# A minibinder on the acidic helix and basic flank of a pseudouridine synthase

The binder covers an aspartate-rich helix near the N-terminus of its target, a pseudouridine synthase. Beside the aspartates lies a tyrosine, and beyond it a flank of loops and strands bearing glycines, lysines and arginines.

Target sequence: MEEKSDEEWILDLQDIADYQFGKGAGEGLFTGDIRIERSRTGRARQIHSEDEYIATHTKGGRLSLGIEGGKRLRKSLEFPAYRVRVGEESEIYVREGKNAFAKFVIDVDPNIRPKDEVMVVGENDCLLAVGRAKMSADAMLDFNRGVAVKVREGQLE

Starting binder, 88 residues: FDEELYGEMFNRQSQRNEGFMNLKERMLDRLARLRAQGASEEAKRKARERYYKIFITLFLGHLAEENGIEEDDLDNFDVEEYFRRRRQ

Modelled complex:
């Protein structure tokens, strides 16, 4: 079997993004001059655009986002899709890469489930960080303690 | 590659999962465009196979998360046998 081309991988990654985040995500994430770094086995692993890291294609098939990927996804999806919004007091800490704690969550996409890739946003839907949800949307709003989002990359990192 | 088996499982999952429903819609749009272009049956089969392979990868990732299975162990997982058992 011939090795999949970069163009073929980009189409697959767009399909995966739409699977993961909904319609429009793939086109939003993987537009422009895309460069793919491959694993040892030839699988697309890290995706860049114009020398910016966008996302990692994990072995489980889903995407984990870098901050530039989060910026692109935020533009592609209407609020509140995949957003965890925190209050003003925690914004600087999240921008610096600290986790988002449930007691500071003030609004959230109600469809978020544990292990979802999410965007942590502040007032006016400004992007603070990207990371992985540690609890459901309902739990984030109901709990006064615990990590709501394990931040992978803050905007100031 | 057991196209009938994977197609059946993909269709089943698309009825239960919004992400797989979106993926199925993209497959159907692609097949419709190929048909309109007069594409061969082989080209249409290869397009379906591409989407079924994406489905398999994502489904295995989902299973690993639900069962605490390490992603490295997925390389040895017999997905065809897993789906055959669930065909009953």

However plausible they look, all the structures and binding effects described here are computed, not measured. Each candidate is made from the best design so far, called the parent, and is compared with it.

## Around the target's tyrosine

The first candidate carries F20N, and computed binding goes down. Phe20, in the binder's second helix, rests against the target's Tyr19. Asparagine still reaches that ring, but a small polar amide probably makes a poorer partner than a broad aromatic face. The parent keeps Phe20.

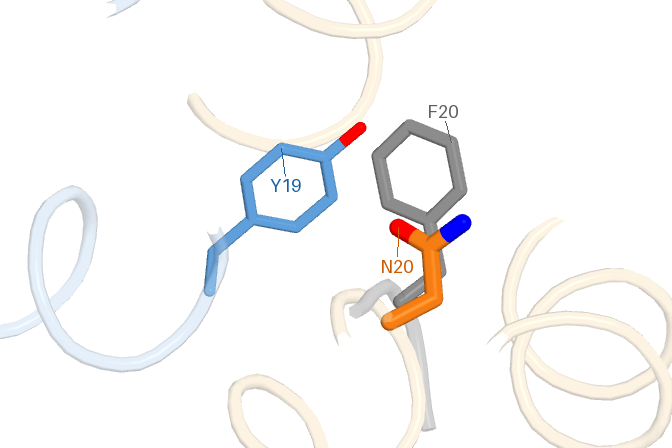
F20N beside the target's Tyr19, with the old side chain gray, the new one orange and target residues blue. Here and below, any dashes link polar atoms that lie close in one sampled model; the text counts only contacts that most of the models share.

L58N is strongly disfavored by the calculation. In the parent's third helix, Leu58 nestles against the target's Tyr19, Gly61 and Arg62. With asparagine the complex has no reliable predicted arrangement, so new contacts cannot be read. A likely reason is that an amide, though similar in size, is costly to bury without hydrogen-bond partners.

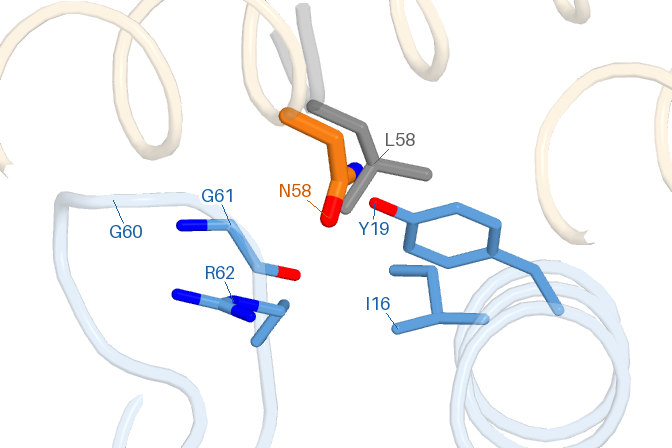
L58N among the target's Ile16, Tyr19, Gly60, Gly61 and Arg62.

## The acidic helix and the edges of the site

With R50K, computed binding goes up. The binder's Arg50 lies against the target's Asp12 and forms a salt bridge with it. Lysine keeps this pairing and also bridges to Asp15, while the binder's Glu71 gains a hydrogen bond to the backbone of the target's Gly60. The compact ammonium group may fit between the aspartates more easily than a flat guanidinium. This candidate becomes the parent.

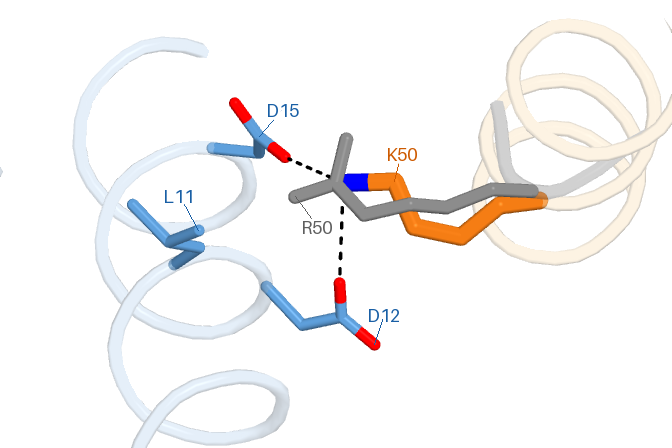
R50K with the target's Leu11, Asp12 and Asp15.

Combining N22D, E65D and D72T sends computed binding sharply down. In the parent, Asn22 hydrogen-bonds to the backbone of the target's Asp18, Glu65 pairs with Arg62 and touches Lys115, and Asp72 pairs with Lys59. The candidate cannot be placed with confidence. Aspartate at 22 brings negative charge toward an acidic helix, the acid at 65 is shortened, and the charge at 72 disappears; any of these could contribute.

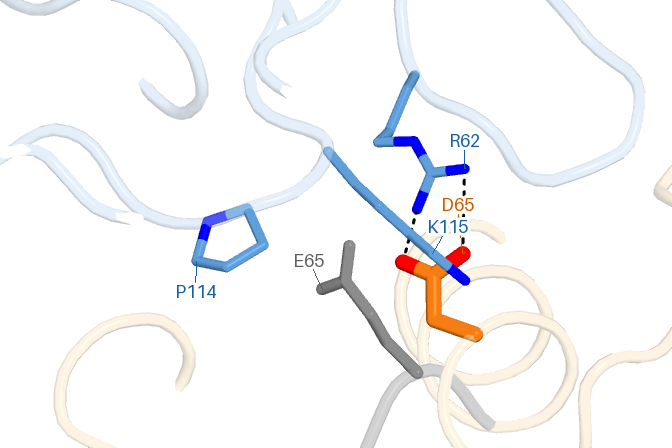
E65D near the target's Arg62, Pro114 and Lys115.

The calculation also heavily disfavors G19W, N22G and G61H together. The binder's Gly19 and Gly61 only graze the target, at Tyr19 and Gly60 respectively. No dependable model of the new complex emerges. Large rings may not fit where the glycines sit, and glycine at 22 cannot supply asparagine's side-chain hydrogen bond, but these effects are not separable.

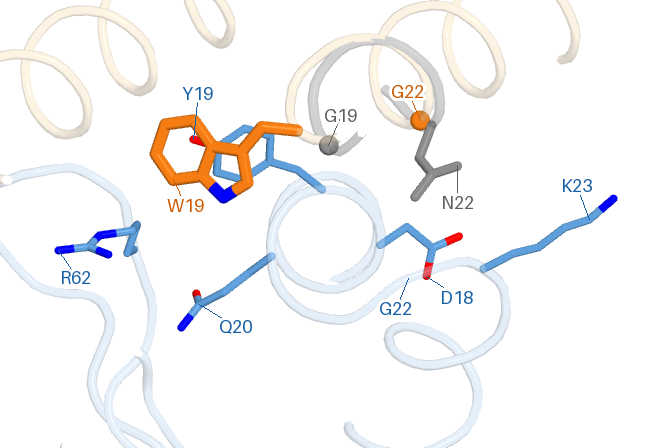
N22G and G19W laid onto the earlier design's pose, near the target's Asp18, Tyr19, Gly22 and Lys23.

L23R lowers computed binding greatly. The binder's Leu23 lies against the target's Asp15, which might seem to invite a positive charge, yet the arginine variant finds no convincing position on the target. The site probably calls for a compact nonpolar side chain. A nearby aspartate does not guarantee room for a salt bridge.

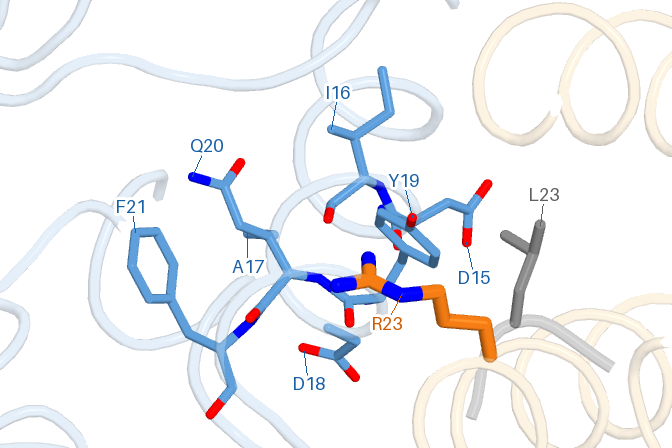
L23R laid onto the earlier design's pose, beside the target's Asp15 through Phe21.

For F20M with N22A, computed binding falls steeply. Methionine removes the ring that meets the target's Tyr19, and alanine removes the amide that can hydrogen-bond to the Asp18 backbone. The modelled complex is too uncertain to show which loss matters more.

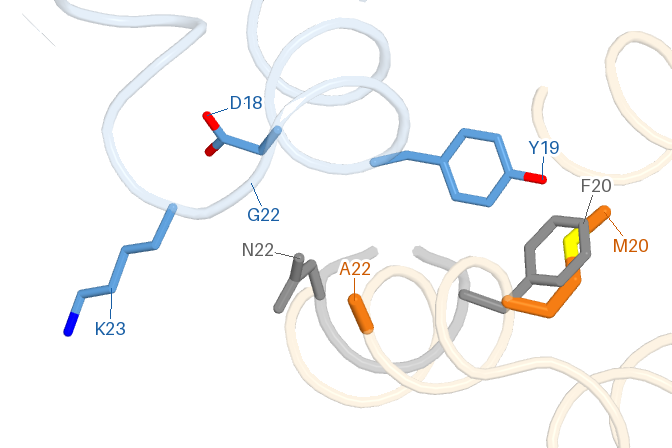
N22A and F20M near the target's Asp18, Tyr19, Gly22 and Lys23.

The next candidate joins K50R, L58V and D75E, and is disfavored by a wide margin. It restores the less favored arginine at 50, shortens the side chain facing the target's Tyr19, Gly61 and Arg62, and lengthens the acid paired with Lys59. Its placement is unresolved. Valine may fill leucine's space poorly, and its branching suits a helix less well, but it is not tested alone.

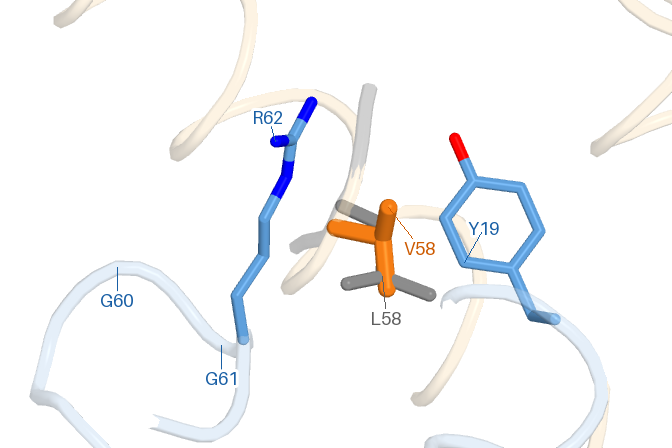
L58V against the target's Tyr19, Gly60, Gly61 and Arg62.

## Facing the target's aspartates

R26D with Y51F drives computed binding far down. The parent's Arg26 lies along the target's Gln14, Asp15 and Asp18, forming salt bridges with the aspartates. Asp26 instead sets like charges together. Phe51 still touches Asp15 but lacks tyrosine's hydrogen-bonding hydroxyl. The binder's Asp26 and Asp29 now pair with the target's Lys23, while its Asp75 loses Lys59. Repulsion is a plausible cause, though the missing hydroxyl may share in it.

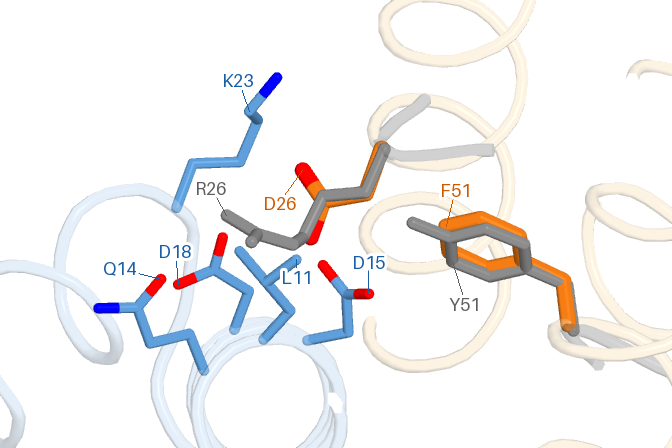
R26D and Y51F with the target's Leu11, Gln14, Asp15, Asp18 and Lys23.

I54K is strongly disfavored. The binder's Ile54 rests on the target's Asp12, and lysine there forms salt bridges with Asp12 and Asp15. However, the binder's Lys50 loses those same partners and turns to Glu8, and its Leu58 loses contact with the target's Arg62. The new lysine appears to displace existing pairings while giving up nonpolar packing.

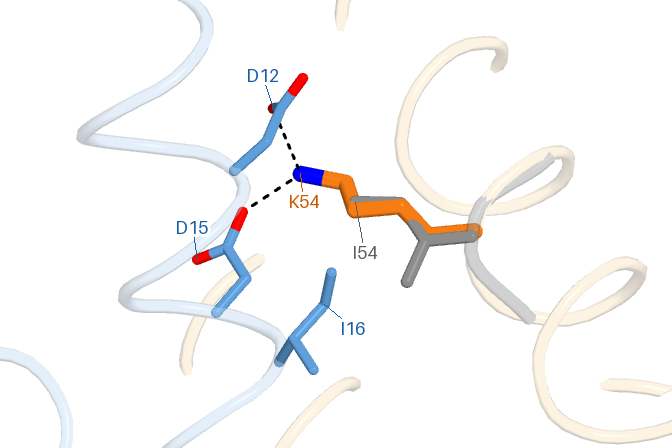
I54K beside the target's Asp12, Asp15 and Ile16.

F20Y and K50G together leave computed binding essentially unchanged, and the parent stays. Tyr20 preserves the aromatic contact with the target's Tyr19. Gly50 makes no lasting contact, so the bridges to Asp12 and Asp15 vanish, as does the bond from the binder's Glu71 to the target's Gly60. The contacts do not explain this tolerance. Either tyrosine compensates, or those bridges contribute less than they seem to.

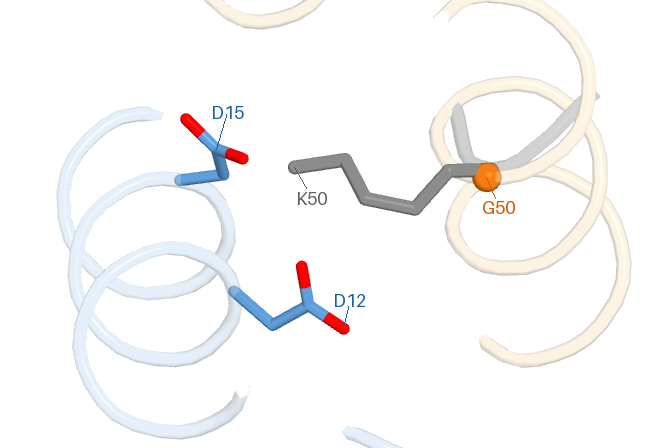
K50G near the target's Asp12 and Asp15.

## The nonpolar center and the basic flank

A large drop in computed binding follows N22H, L23F and L58F. Rings replace the amide bonded to the target's Asp18 backbone, the leucine against Asp15, and the leucine against Tyr19, Gly61 and Arg62. The prediction yields no trustworthy complex. Crowding is a reasonable guess, but it cannot be assigned to one position.

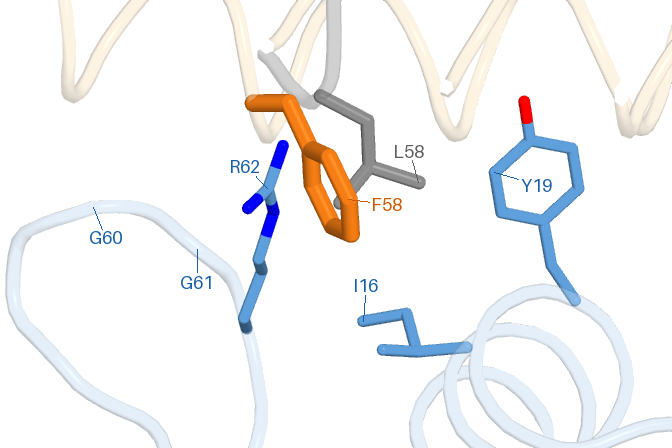
L58F among the target's Ile16, Tyr19, Gly60, Gly61 and Arg62.

T57K with E65R is favored by the calculation. Thr57 only skims the target's loop at Lys59, whereas the longer Lys57 hydrogen-bonds to that residue's backbone and lies along Gly60 and Gly61. Arg65 gives up glutamate's salt bridge and brings like charge next to the target's Arg62.

Elsewhere, the binder's Asn22 gains packing against Asp18 and its Arg26 a hydrogen bond to Gln14, while its Leu58 loses Arg62 and its Asp75 loses Lys59. Lysine's reach offers the easier explanation for the gain, though neither change is isolated. Both pass into the new parent.

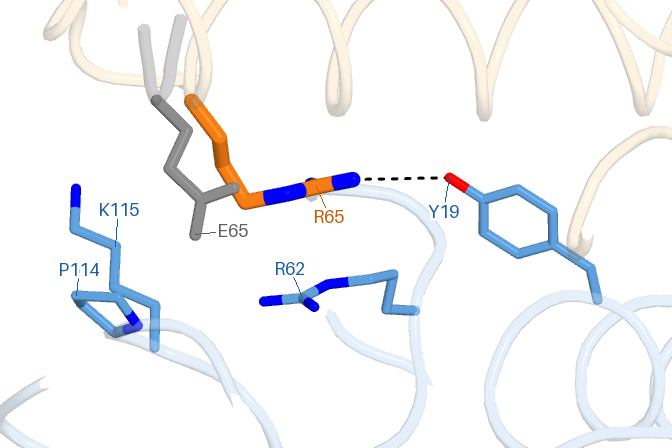
E65R with the target's Tyr19, Arg62, Pro114 and Lys115.

Computed binding rises with Y51H, H62E and V79I. His51 retains tyrosine's hydrogen bond to the target's Asp15 but not its packing. The binder's His62 scarcely reaches the target's Tyr19, whereas Glu62 hydrogen-bonds to it and forms a salt bridge with Arg113. Neither valine nor isoleucine at 79 makes steady contact.

The binder's Arg65 shifts from touching the target's Arg62 to pairing with Asp116, although it also nears the positive Arg113. The binder's Lys50 gains packing against Asp12, and its Glu71 loses packing against Gly60. An acid at 62 suits this basic flank, but the credit belongs to the set, and all three changes are carried forward.

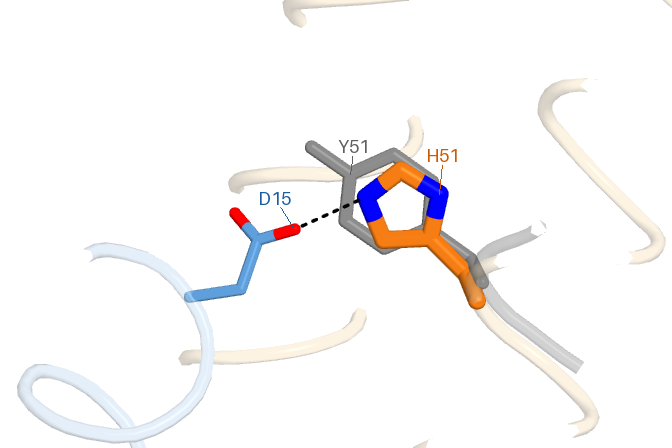
Y51H beside the target's Asp15.

## Along the acidic helix

The pair N22H and K50Y is strongly disfavored in the calculation. His22 touches the target's Asp18 and Gly22 but loses the backbone hydrogen bond. Tyr50 abandons Asp12 and Asp15 for contact with Lys4. The binder's Arg30 picks up Asp15 and its Arg65 touches Arg62 again, but its Glu25 loses a salt bridge with the target's Lys23. Since glycine at 50 is tolerated alongside Tyr20, lost charge alone is a weak explanation; tyrosine's bulk or the change at 22 may matter more.

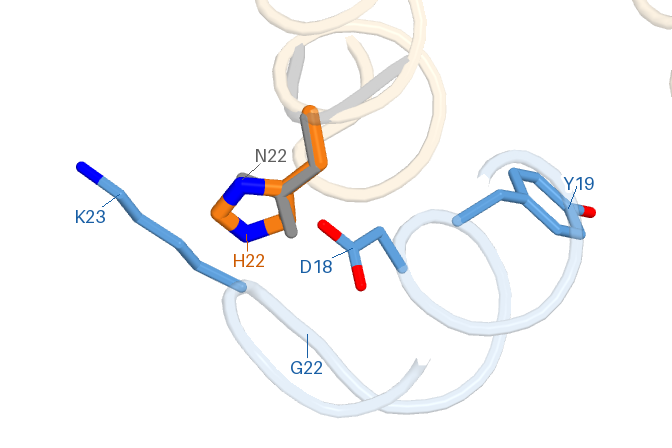
N22H near the target's Asp18, Tyr19, Gly22 and Lys23.

With L23G, computed binding plunges. The side chain lying against the target's Asp15 is gone, and the binder has no well-defined placement. Glycine may leave a cavity and loosen the helix. Together with the arginine result, this suggests that leucine's size and nonpolar character both count.

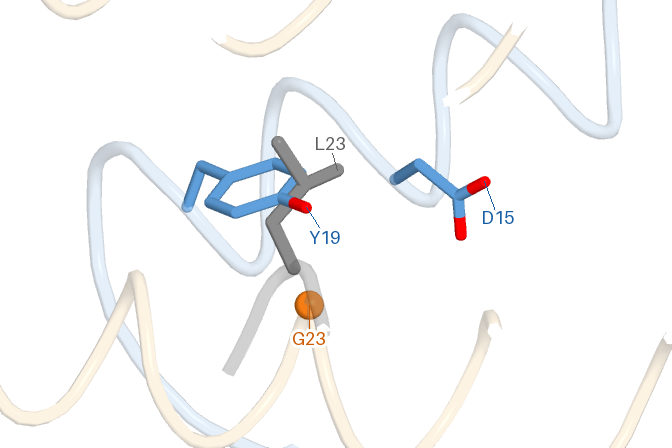
L23G beside the target's Asp15 and Tyr19.

N22K, R26N and H51R together take computed binding far below the parent's. Lys22 hardly reaches the target's Asp18. Asn26 hydrogen-bonds to Asp15 but gives up arginine's salt bridges and its bond to Gln14. Arg51 bridges to Asp12 and Asp15, while the binder's Lys50 loses Asp12 and its Glu25 loses Lys23; its Ile54 gains contact with Ile16. As with Lys54, the added cation seems to compete for aspartates that already have partners, though the other changes may weigh as much.

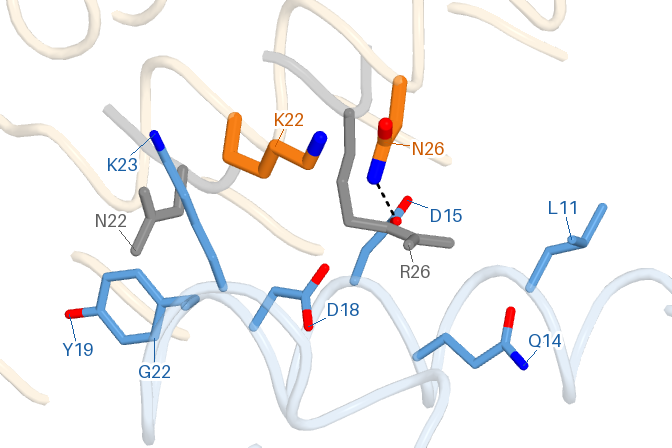
R26N and N22K along the target's Gln14, Asp15, Asp18 and Lys23 and their neighbors.

## The whole interface

The best design is the parent carrying R50K, Y51H, T57K, H62E, E65R and V79I. Its computed binding is far above that of the starting binder, and its interface is predicted with confidence.

Final sequence: FDEELYGEMFNRQSQRNEGFMNLKERMLDRLARLRAQGASEEAKRKAREKHYKIFIKLFLGELARENGIEEDDLDNFDIEEYFRRRRQ

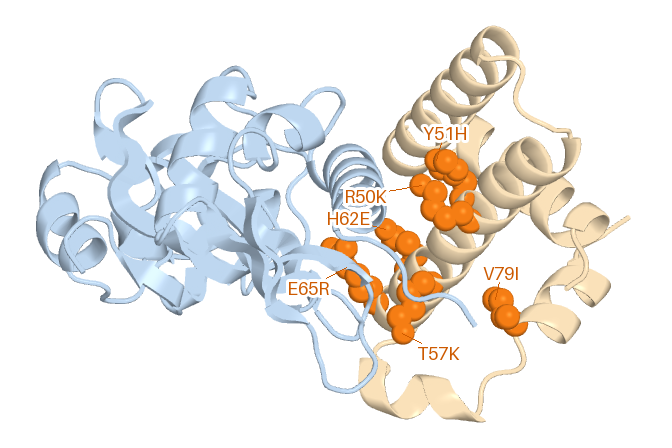
The final complex, with the target pale blue, the binder pale orange and side chains that differ from the start as orange spheres.

The predictions favor a close-fitting nonpolar center: Leu23 against the target's Asp15, Ile54 against Asp12, and Leu58 against Tyr19, Gly61 and Arg62. Single changes support each of these. Binder position 20 appears to want an aromatic ring facing Tyr19, either phenylalanine or possibly tyrosine.

Along the acidic helix, the favored binder has Arg26 reaching Asp15 and Asp18, Asn22 bonded to the Asp18 backbone, and a hydrogen-bond donor such as His51 facing Asp15, although this evidence comes from combined changes. Lysine is preferred to arginine at 50 but may not be essential. On the basic flank, the favored combination places Lys57 at the backbone of the target's Lys59, Glu62 at Tyr19 and Arg113, and Arg65 at Asp116.

The predictions argue against polar or charged residues in the nonpolar center, and against removing the side chain at 23. Less directly, they discourage larger rings in place of the leucines, acids facing the target's aspartates, and extra cations that merely take over another residue's salt bridges.